# A nanobody at the surface of a DUF3850 domain

The target was a bacterial DUF3850 domain-containing protein.

Target sequence: MIHQLKVLPDYYQAVIDRRKTFEIRKNDRDFQVGDLVILKEFDGAEFTKRNAKAQITYICDYAQSEDYVVFSIKLIEIGSGRECQNVLT

Starting nanobody (VHH), numbered sequentially along the chain: EVQLVESGGGLVQAGGSLGLSCSASGLILSRNLTGWYRQAPGKQREFVARILSSGDTKYADTVKGRFTISRDNAKNTVYLQMNSLKPEDTAVYYCSSITENDDEYWGQGTLVTVSS

Predicted starting complex, target first:
């Protein structure tokens, strides 16, 4: 499954810097381990065309608000508009 | 319960100034992308200004140099100072806040009328 998720600029930057390796989201999309997420940066006026592909590696709902989950992500690619670049390990 | 409440709208003469406030309850604005959007009669809603959790700001080209967005974290309030107002600024102004988790909240809007 591939999910497209909106991410604010400060948090998008933290993800591509590998400082933020997780997301907390309402589970309205039935997130599963192994699913891909496309993180799309939104700046309040427009999508900036920065995006990143990541894979969900672990999911937990312990101590979360009803219907929310925490999932960890592993960055695969970082892109800009027309294409994503593979993330160097 | 989350609420965003705009205030400060009204009637003002062209060239005048007006300050809008957006107060939040049930969420913390300092962690959100919060901004102002406006809709004039017969037009689509358009971006005006926003402030990031970092404090970084962005403005629509049509308001740069005239409008200033700011945030008071202690009061959990975002402001829009509007100077050198023009009749074209007449619109309903909406406050919106987007959380880190992509939860999006909107106020009910406040009317600004700029007379010539």

Nothing here was measured; every structure and outcome is a computed prediction.

## The CDR2 and CDR3 loops

Round 1 introduced p.Ser53Gly + p.Asp102Phe, for which tighter binding was computed. In CDR2, Gly53 used its backbone to replace the serine's hydrogen bond to target Asp10. In CDR3, Phe102 packed against target Lys6, Val7, Leu8 and Phe42, a largely nonpolar patch, while the salt bridges from binder Asp102 and Glu104 to target Lys6 disappeared. Neither mutation could be credited alone, and both entered the baseline, the best design so far.

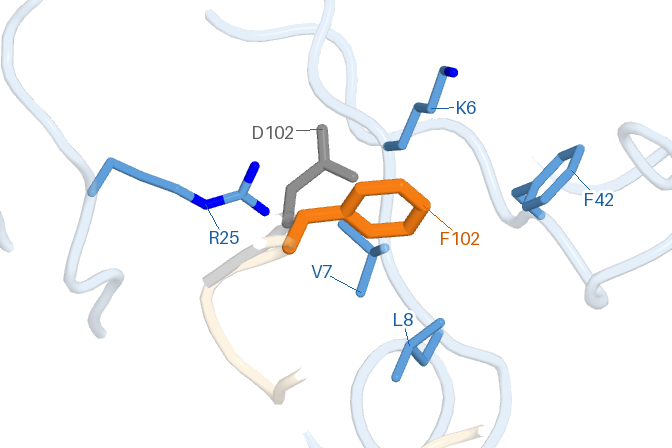
Close-up of p.Asp102Phe, with the old side chain gray, the new one orange, and target Lys6, Val7, Leu8, Arg25 and Phe42 blue. The close-ups each come from a single predicted structure, whose polar contacts are dashed; the text counts only contacts that most of the models share.

In round 2, predicted binding after p.Asn101Asp was weaker. This CDR3 residue stopped resting against target Ile24 and hydrogen-bonded to target Tyr68, which lost its packing with binder Asp103. The new bond apparently did not repay those losses, and the baseline kept its asparagine.

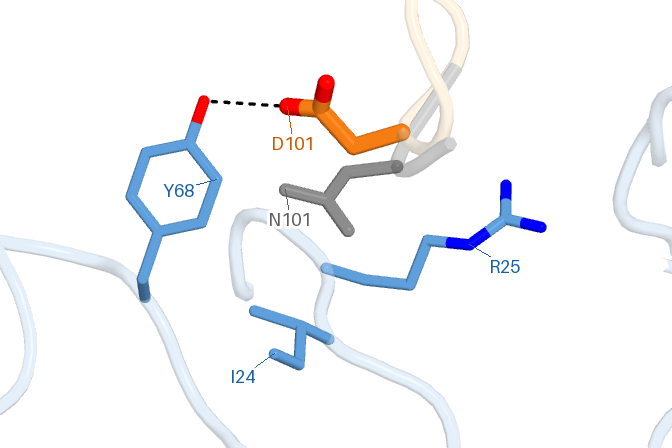
The p.Asn101Asp site with target Ile24, Arg25 and Tyr68.

When round 3 introduced p.Asn101Ser, the computed verdict for binding was improvement. Serine exchanged the asparagine's packing against target Ile24 for a hydrogen bond to that residue's backbone. A short, uncharged side chain bearing a hydroxyl seemed well suited to approaching the main chain. Ser101 joined the baseline.

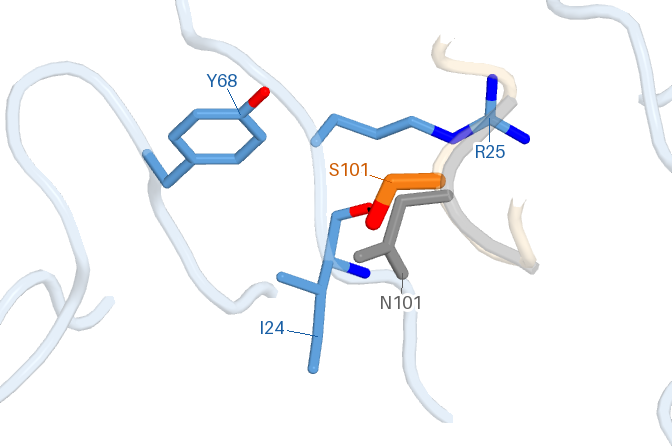
The p.Asn101Ser site with target Ile24, Arg25 and Tyr68.

## The patch around target Lys6

When p.Phe102Arg was introduced into the baseline in round 4, predicted binding declined sharply. Arginine gave up target Val7, Leu8 and Phe42 and lay against target Lys6 and Arg25, both positive like itself. Binder Ser101 also lost its hydrogen bond. Repulsion probably compounded the loss of nonpolar contact, and the mutation was dropped.

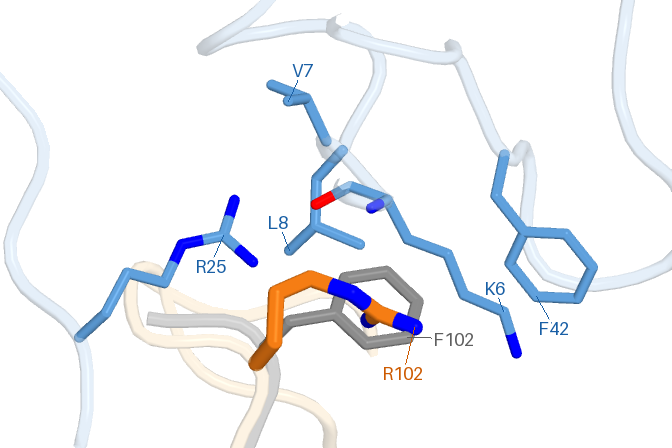
Close-up of p.Phe102Arg among target Lys6, Leu8, Arg25 and Phe42.

For p.Phe102Glu + p.Asp103Leu, in round 5, much weaker binding was computed. Glu102 formed salt bridges with target Arg25 and Arg29 and bonded to the backbone of target Lys6, but left the nonpolar residues. Leu103 only grazed target Tyr68, where aspartate had packed and hydrogen-bonded. The new charge pairs evidently did not compensate, though the cost could not be divided between the mutations. Neither was kept.

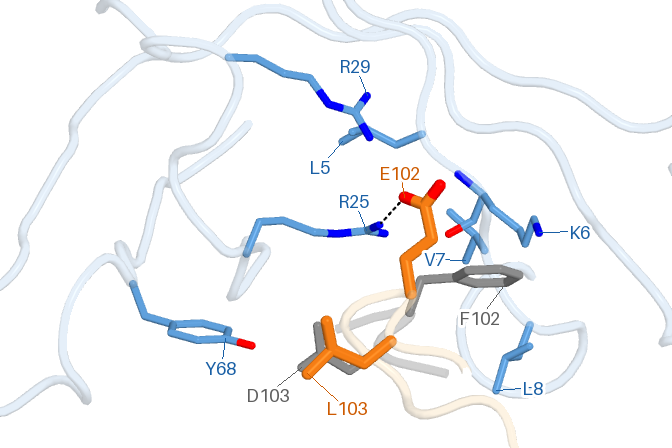
Close-up of p.Phe102Glu + p.Asp103Leu with target Lys6, Arg25, Arg29 and Tyr68.

## CDR2 and the loop around target Asp43

In round 6, modelled binding after p.Arg50Phe + p.Ser54Asn was far weaker. Asn54 preserved the hydrogen bonds to target Asp10 and added packing. Phe50, unable to reproduce arginine's hydrogen bond to the backbone of target Asp43, settled against target Gly44 and Ala45. Phe47 of the binder's framework lost contact with that glycine, suggesting a disturbed fit around the loop. Both mutations were discarded.

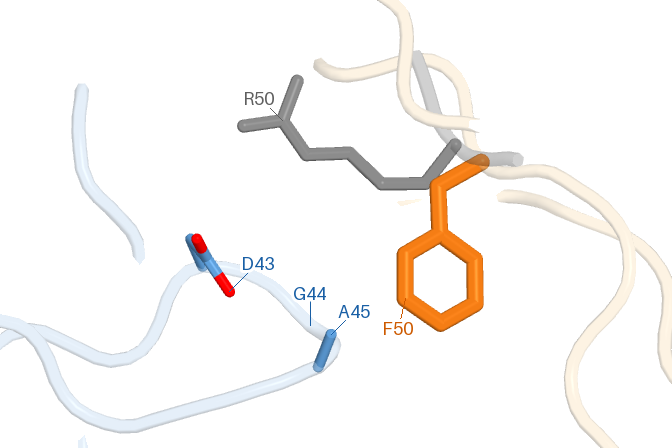
The p.Arg50Phe site beside target Asp43, Gly44 and Ala45.

With p.Arg50Lys in round 7, the predicted verdict was severe impairment. Lysine retained the bond to the backbone of target Asp43 and added packing and a salt bridge there. However, binder Lys58 stopped packing against that aspartate, and binder Phe47 parted from target Gly44 and Ala45. Arg50 stayed: its shape, beyond its charge, probably helped its neighbours meet the loop.

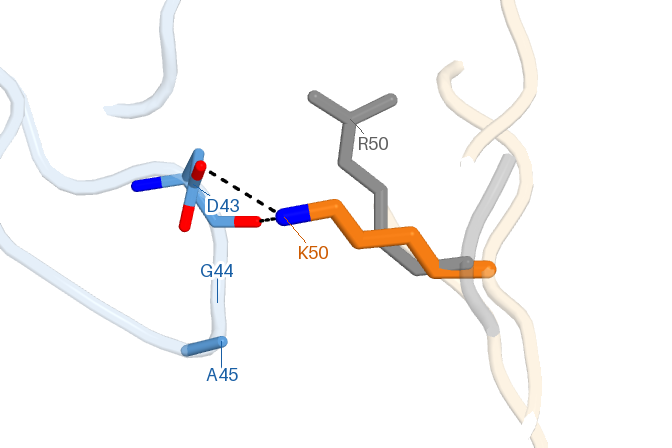
The p.Arg50Lys site beside target Asp43, Gly44 and Ala45.

## CDR3 along the target's strands

When round 8 introduced p.Phe102Asp into the baseline, predicted binding held roughly steady. This reversion surrendered the ring's broad packing but restored the salt bridges from binder residues 102 and 104 to target Lys6. The two arrangements appeared comparable, hinting that Gly53 had mattered in round 1, although it was never tested alone. Phe102 remained.

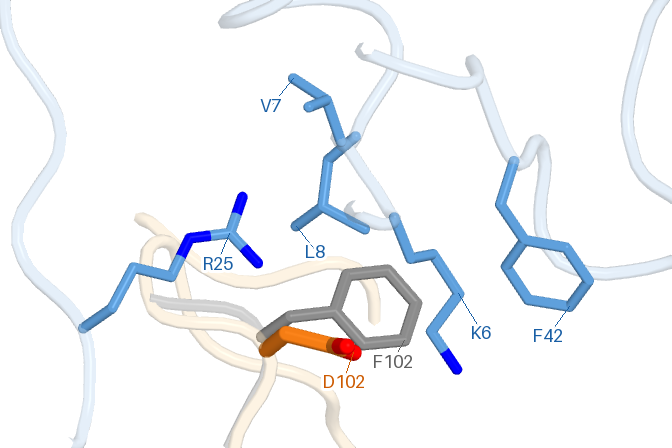
Close-up of p.Phe102Asp among target Lys6, Val7, Leu8 and Phe42.

For p.Ser101Trp, in round 9, weaker binding was computed. The indole spread across target Lys20, Phe22, Glu23 and Ile24, but serine's bond to the target backbone vanished, and binder Glu100 no longer packed against target Lys20. Wider contact seemed a poor exchange for these interactions, and Ser101 was retained.

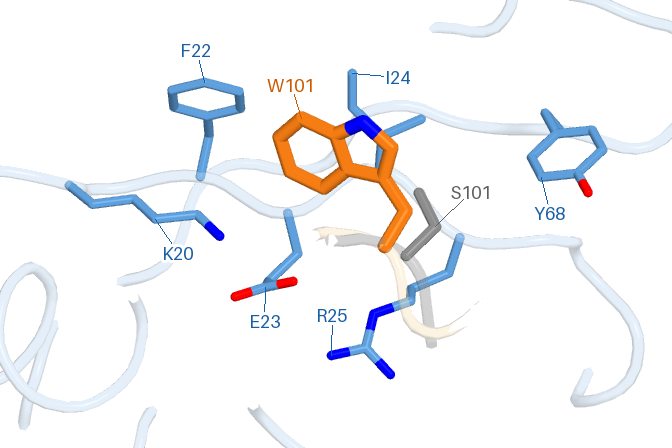
Close-up of p.Ser101Trp with target Lys20, Phe22, Glu23 and Ile24.

## Around the backbones of target Asp43 and Ile24

In round 10, predicted binding after p.Arg50Tyr + p.Leu52Arg was much weaker. Tyr50 kept the bond to the backbone of target Asp43 and added one to its side chain. Arg52 lay against target Pro9, as leucine had, and gained a salt bridge to target Asp10. Their neighbours may have paid the price: binder Ser54 lost a hydrogen bond, and binder Phe47 and Lys58 lost packing. The pair was rejected.

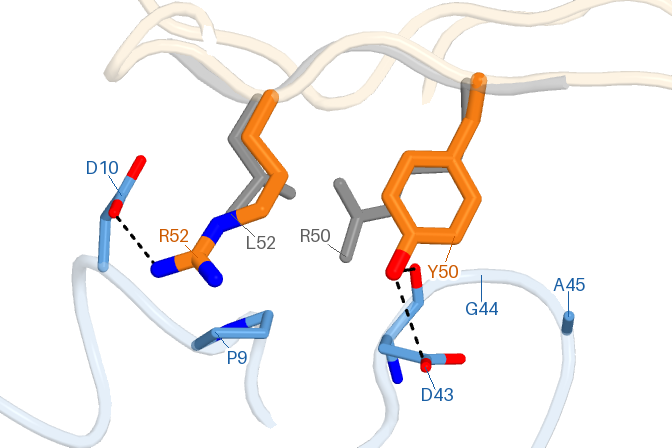
Close-up of p.Arg50Tyr + p.Leu52Arg with target Pro9, Asp10, Asp43 and Gly44.

When round 11 introduced p.Thr99Ile + p.Ser101Arg, the computed verdict was marked impairment. CDR3 residue 99 merely brushed target Leu8 in either form. Arg101 leaned against target Ile24 and Tyr68 but lacked serine's hydrogen bond, making it the likelier, though unproven, cause. The baseline stood.

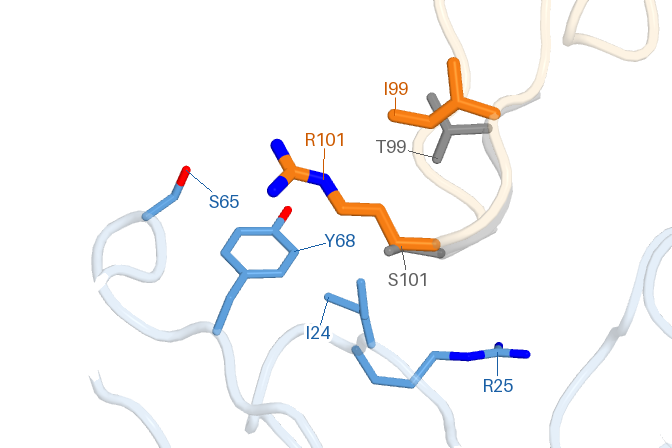
Close-up of p.Thr99Ile + p.Ser101Arg with target Ile24, Arg25, Ser65 and Tyr68.

With p.Asn32Val + p.Arg50Ser introduced into the baseline in round 12, modelled binding declined. CDR1 residue 32 had no stable target contact before or after. Ser50 scarcely reached target Asp43, so the lost bond to its backbone offered a plausible explanation, although an indirect effect of Val32 remained possible. Neither was carried forward.

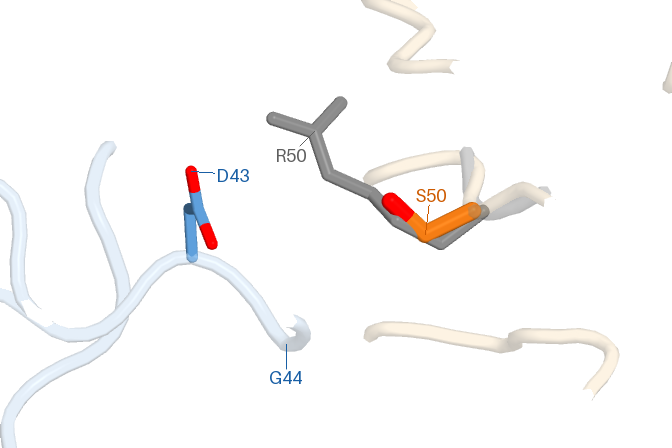
The p.Arg50Ser site beside target Asp43 and Gly44.

## The surface beside target Leu8

For p.Phe102Tyr, in round 13, essentially unaltered binding was computed. Tyrosine maintained packing against target Lys6 and Leu8 but not target Val7 or Phe42. As with aspartate, full coverage of the patch seemed dispensable. The baseline kept phenylalanine.

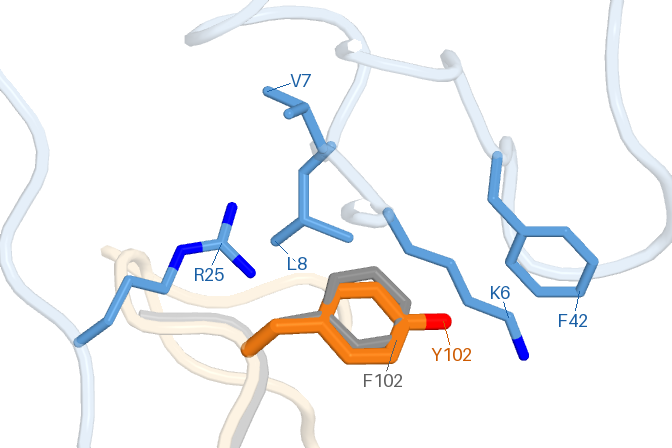
Close-up of p.Phe102Tyr among target Lys6, Val7, Leu8 and Phe42.

## The acidic pair of target Asp43 and Glu46

In round 14, predicted binding after p.Lys58Thr was far weaker. This CDR2 lysine had formed salt bridges with target Asp43 and Glu46 and packed against target Asp43 and Ala45. Threonine, presumably too short and lacking the charge, made no lasting contact, and binder Phe47 lost target Gly44. Lys58 stayed.

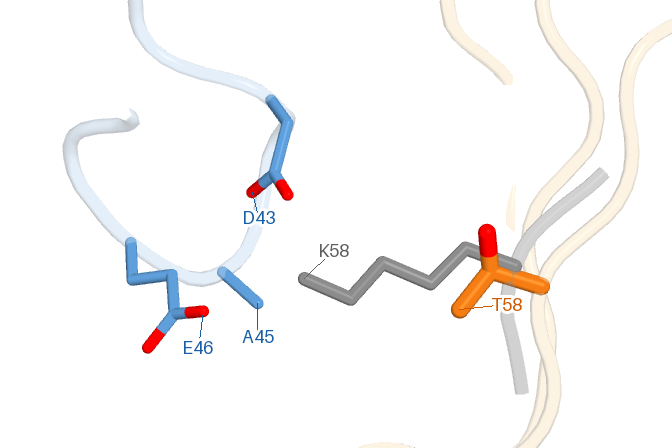
The p.Lys58Thr site facing target Asp43, Ala45 and Glu46.

With p.Lys58Glu in round 15, the modelled verdict was severe impairment. The lysine's salt bridges gave way to a negative charge near target Asp43. Binder Arg50 gained a salt bridge there, but binder Leu33, Tyr37 and Phe47 lost packing or hydrogen bonding to target Gly44. Repulsion probably unseated the loop, and the mutation was discarded.

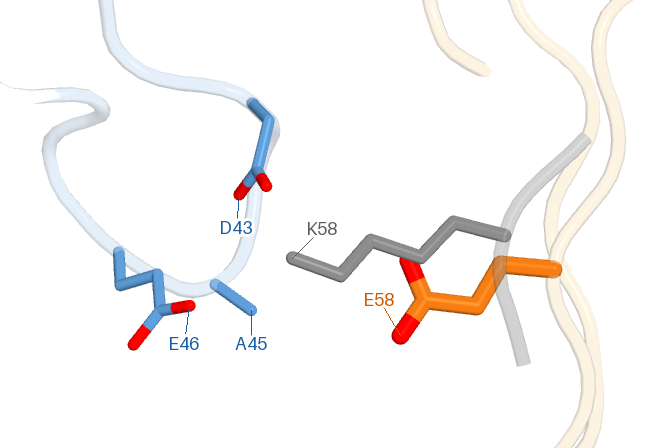
The p.Lys58Glu site facing target Asp43, Ala45 and Glu46.

## CDR3 opposite target Lys20

When round 16 introduced p.Glu100Asp + p.Ser101Arg into the baseline, predicted binding declined steeply. Asp100, one methylene shorter than glutamate, still touched target Tyr11 but lost both packing and salt bridge with target Lys20. Arg101 again traded serine's hydrogen bond for packing against target Ile24 and Tyr68. Either mutation could have contributed, and neither was kept.

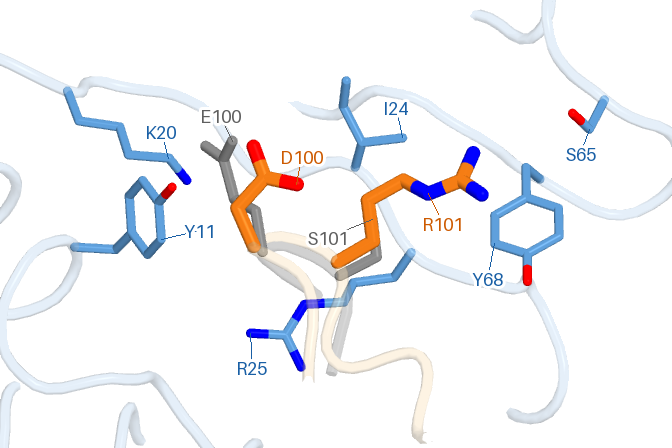
Close-up of p.Glu100Asp + p.Ser101Arg with target Tyr11, Lys20, Ile24 and Tyr68.

For p.Glu100Asn, in round 17, weaker binding was computed. Asparagine likewise kept target Tyr11 and lost target Lys20. Both substitutions suggested that engaging this lysine took glutamate's reach together with its charge. The baseline was unchanged.

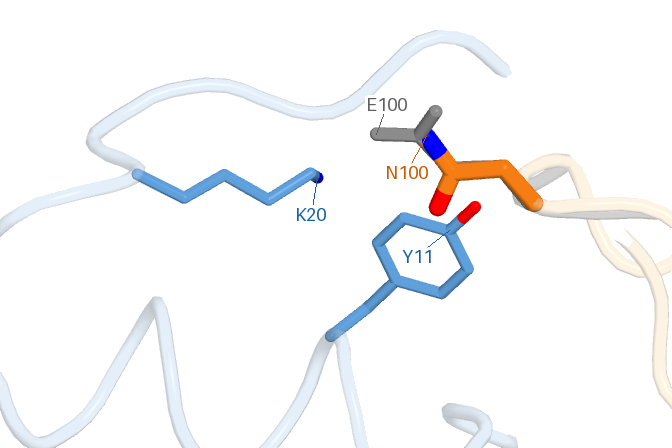
The p.Glu100Asn site with target Tyr11 and Lys20.

## The interface as a whole

The best design emerged in round 3 and carried p.Ser53Gly + p.Asn101Ser + p.Asp102Phe. It was predicted to bind far better than the starting nanobody, with a confidently modelled interface.

Final sequence: EVQLVESGGGLVQAGGSLGLSCSASGLILSRNLTGWYRQAPGKQREFVARILGSGDTKYADTVKGRFTISRDNAKNTVYLQMNSLKPEDTAVYYCSSITESFDEYWGQGTLVTVSS

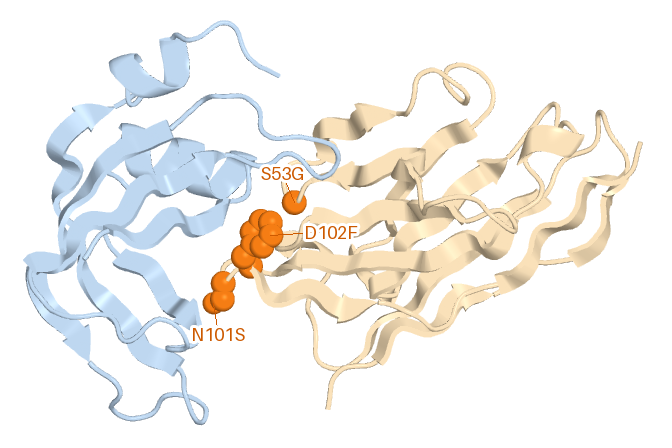
The whole final complex, with the target pale blue, the binder pale orange and the side chains that differ from the start as orange spheres.

Opposite the target's acidic loop, from Asp43 to Glu46, the predictions favored binder Arg50 bonding to the backbone and binder Lys58 pairing with both carboxylates. Even lysine was a poor substitute at position 50. Every variant that separated binder Phe47 from target Gly44 fared much worse, so that framework contact appeared worth protecting. At target Asp10, the favored design used hydrogen bonds from binder Gly53 and Ser54.

In CDR3, the predictions favored a long acidic side chain at 100 to reach target Lys20, and a small hydroxyl-bearing one at 101 for the backbone of target Ile24. Position 102 accepted phenylalanine, tyrosine or aspartate about equally. Binder Asp103 engaged target Tyr68, although its contribution was never isolated.

The predictions disfavored like charges facing the target at binder positions 58 and 102, bulky or acidic residues at 101, and shorter side chains at 58 and 100. They also argued against adding salt bridges or packing at the expense of established contacts nearby.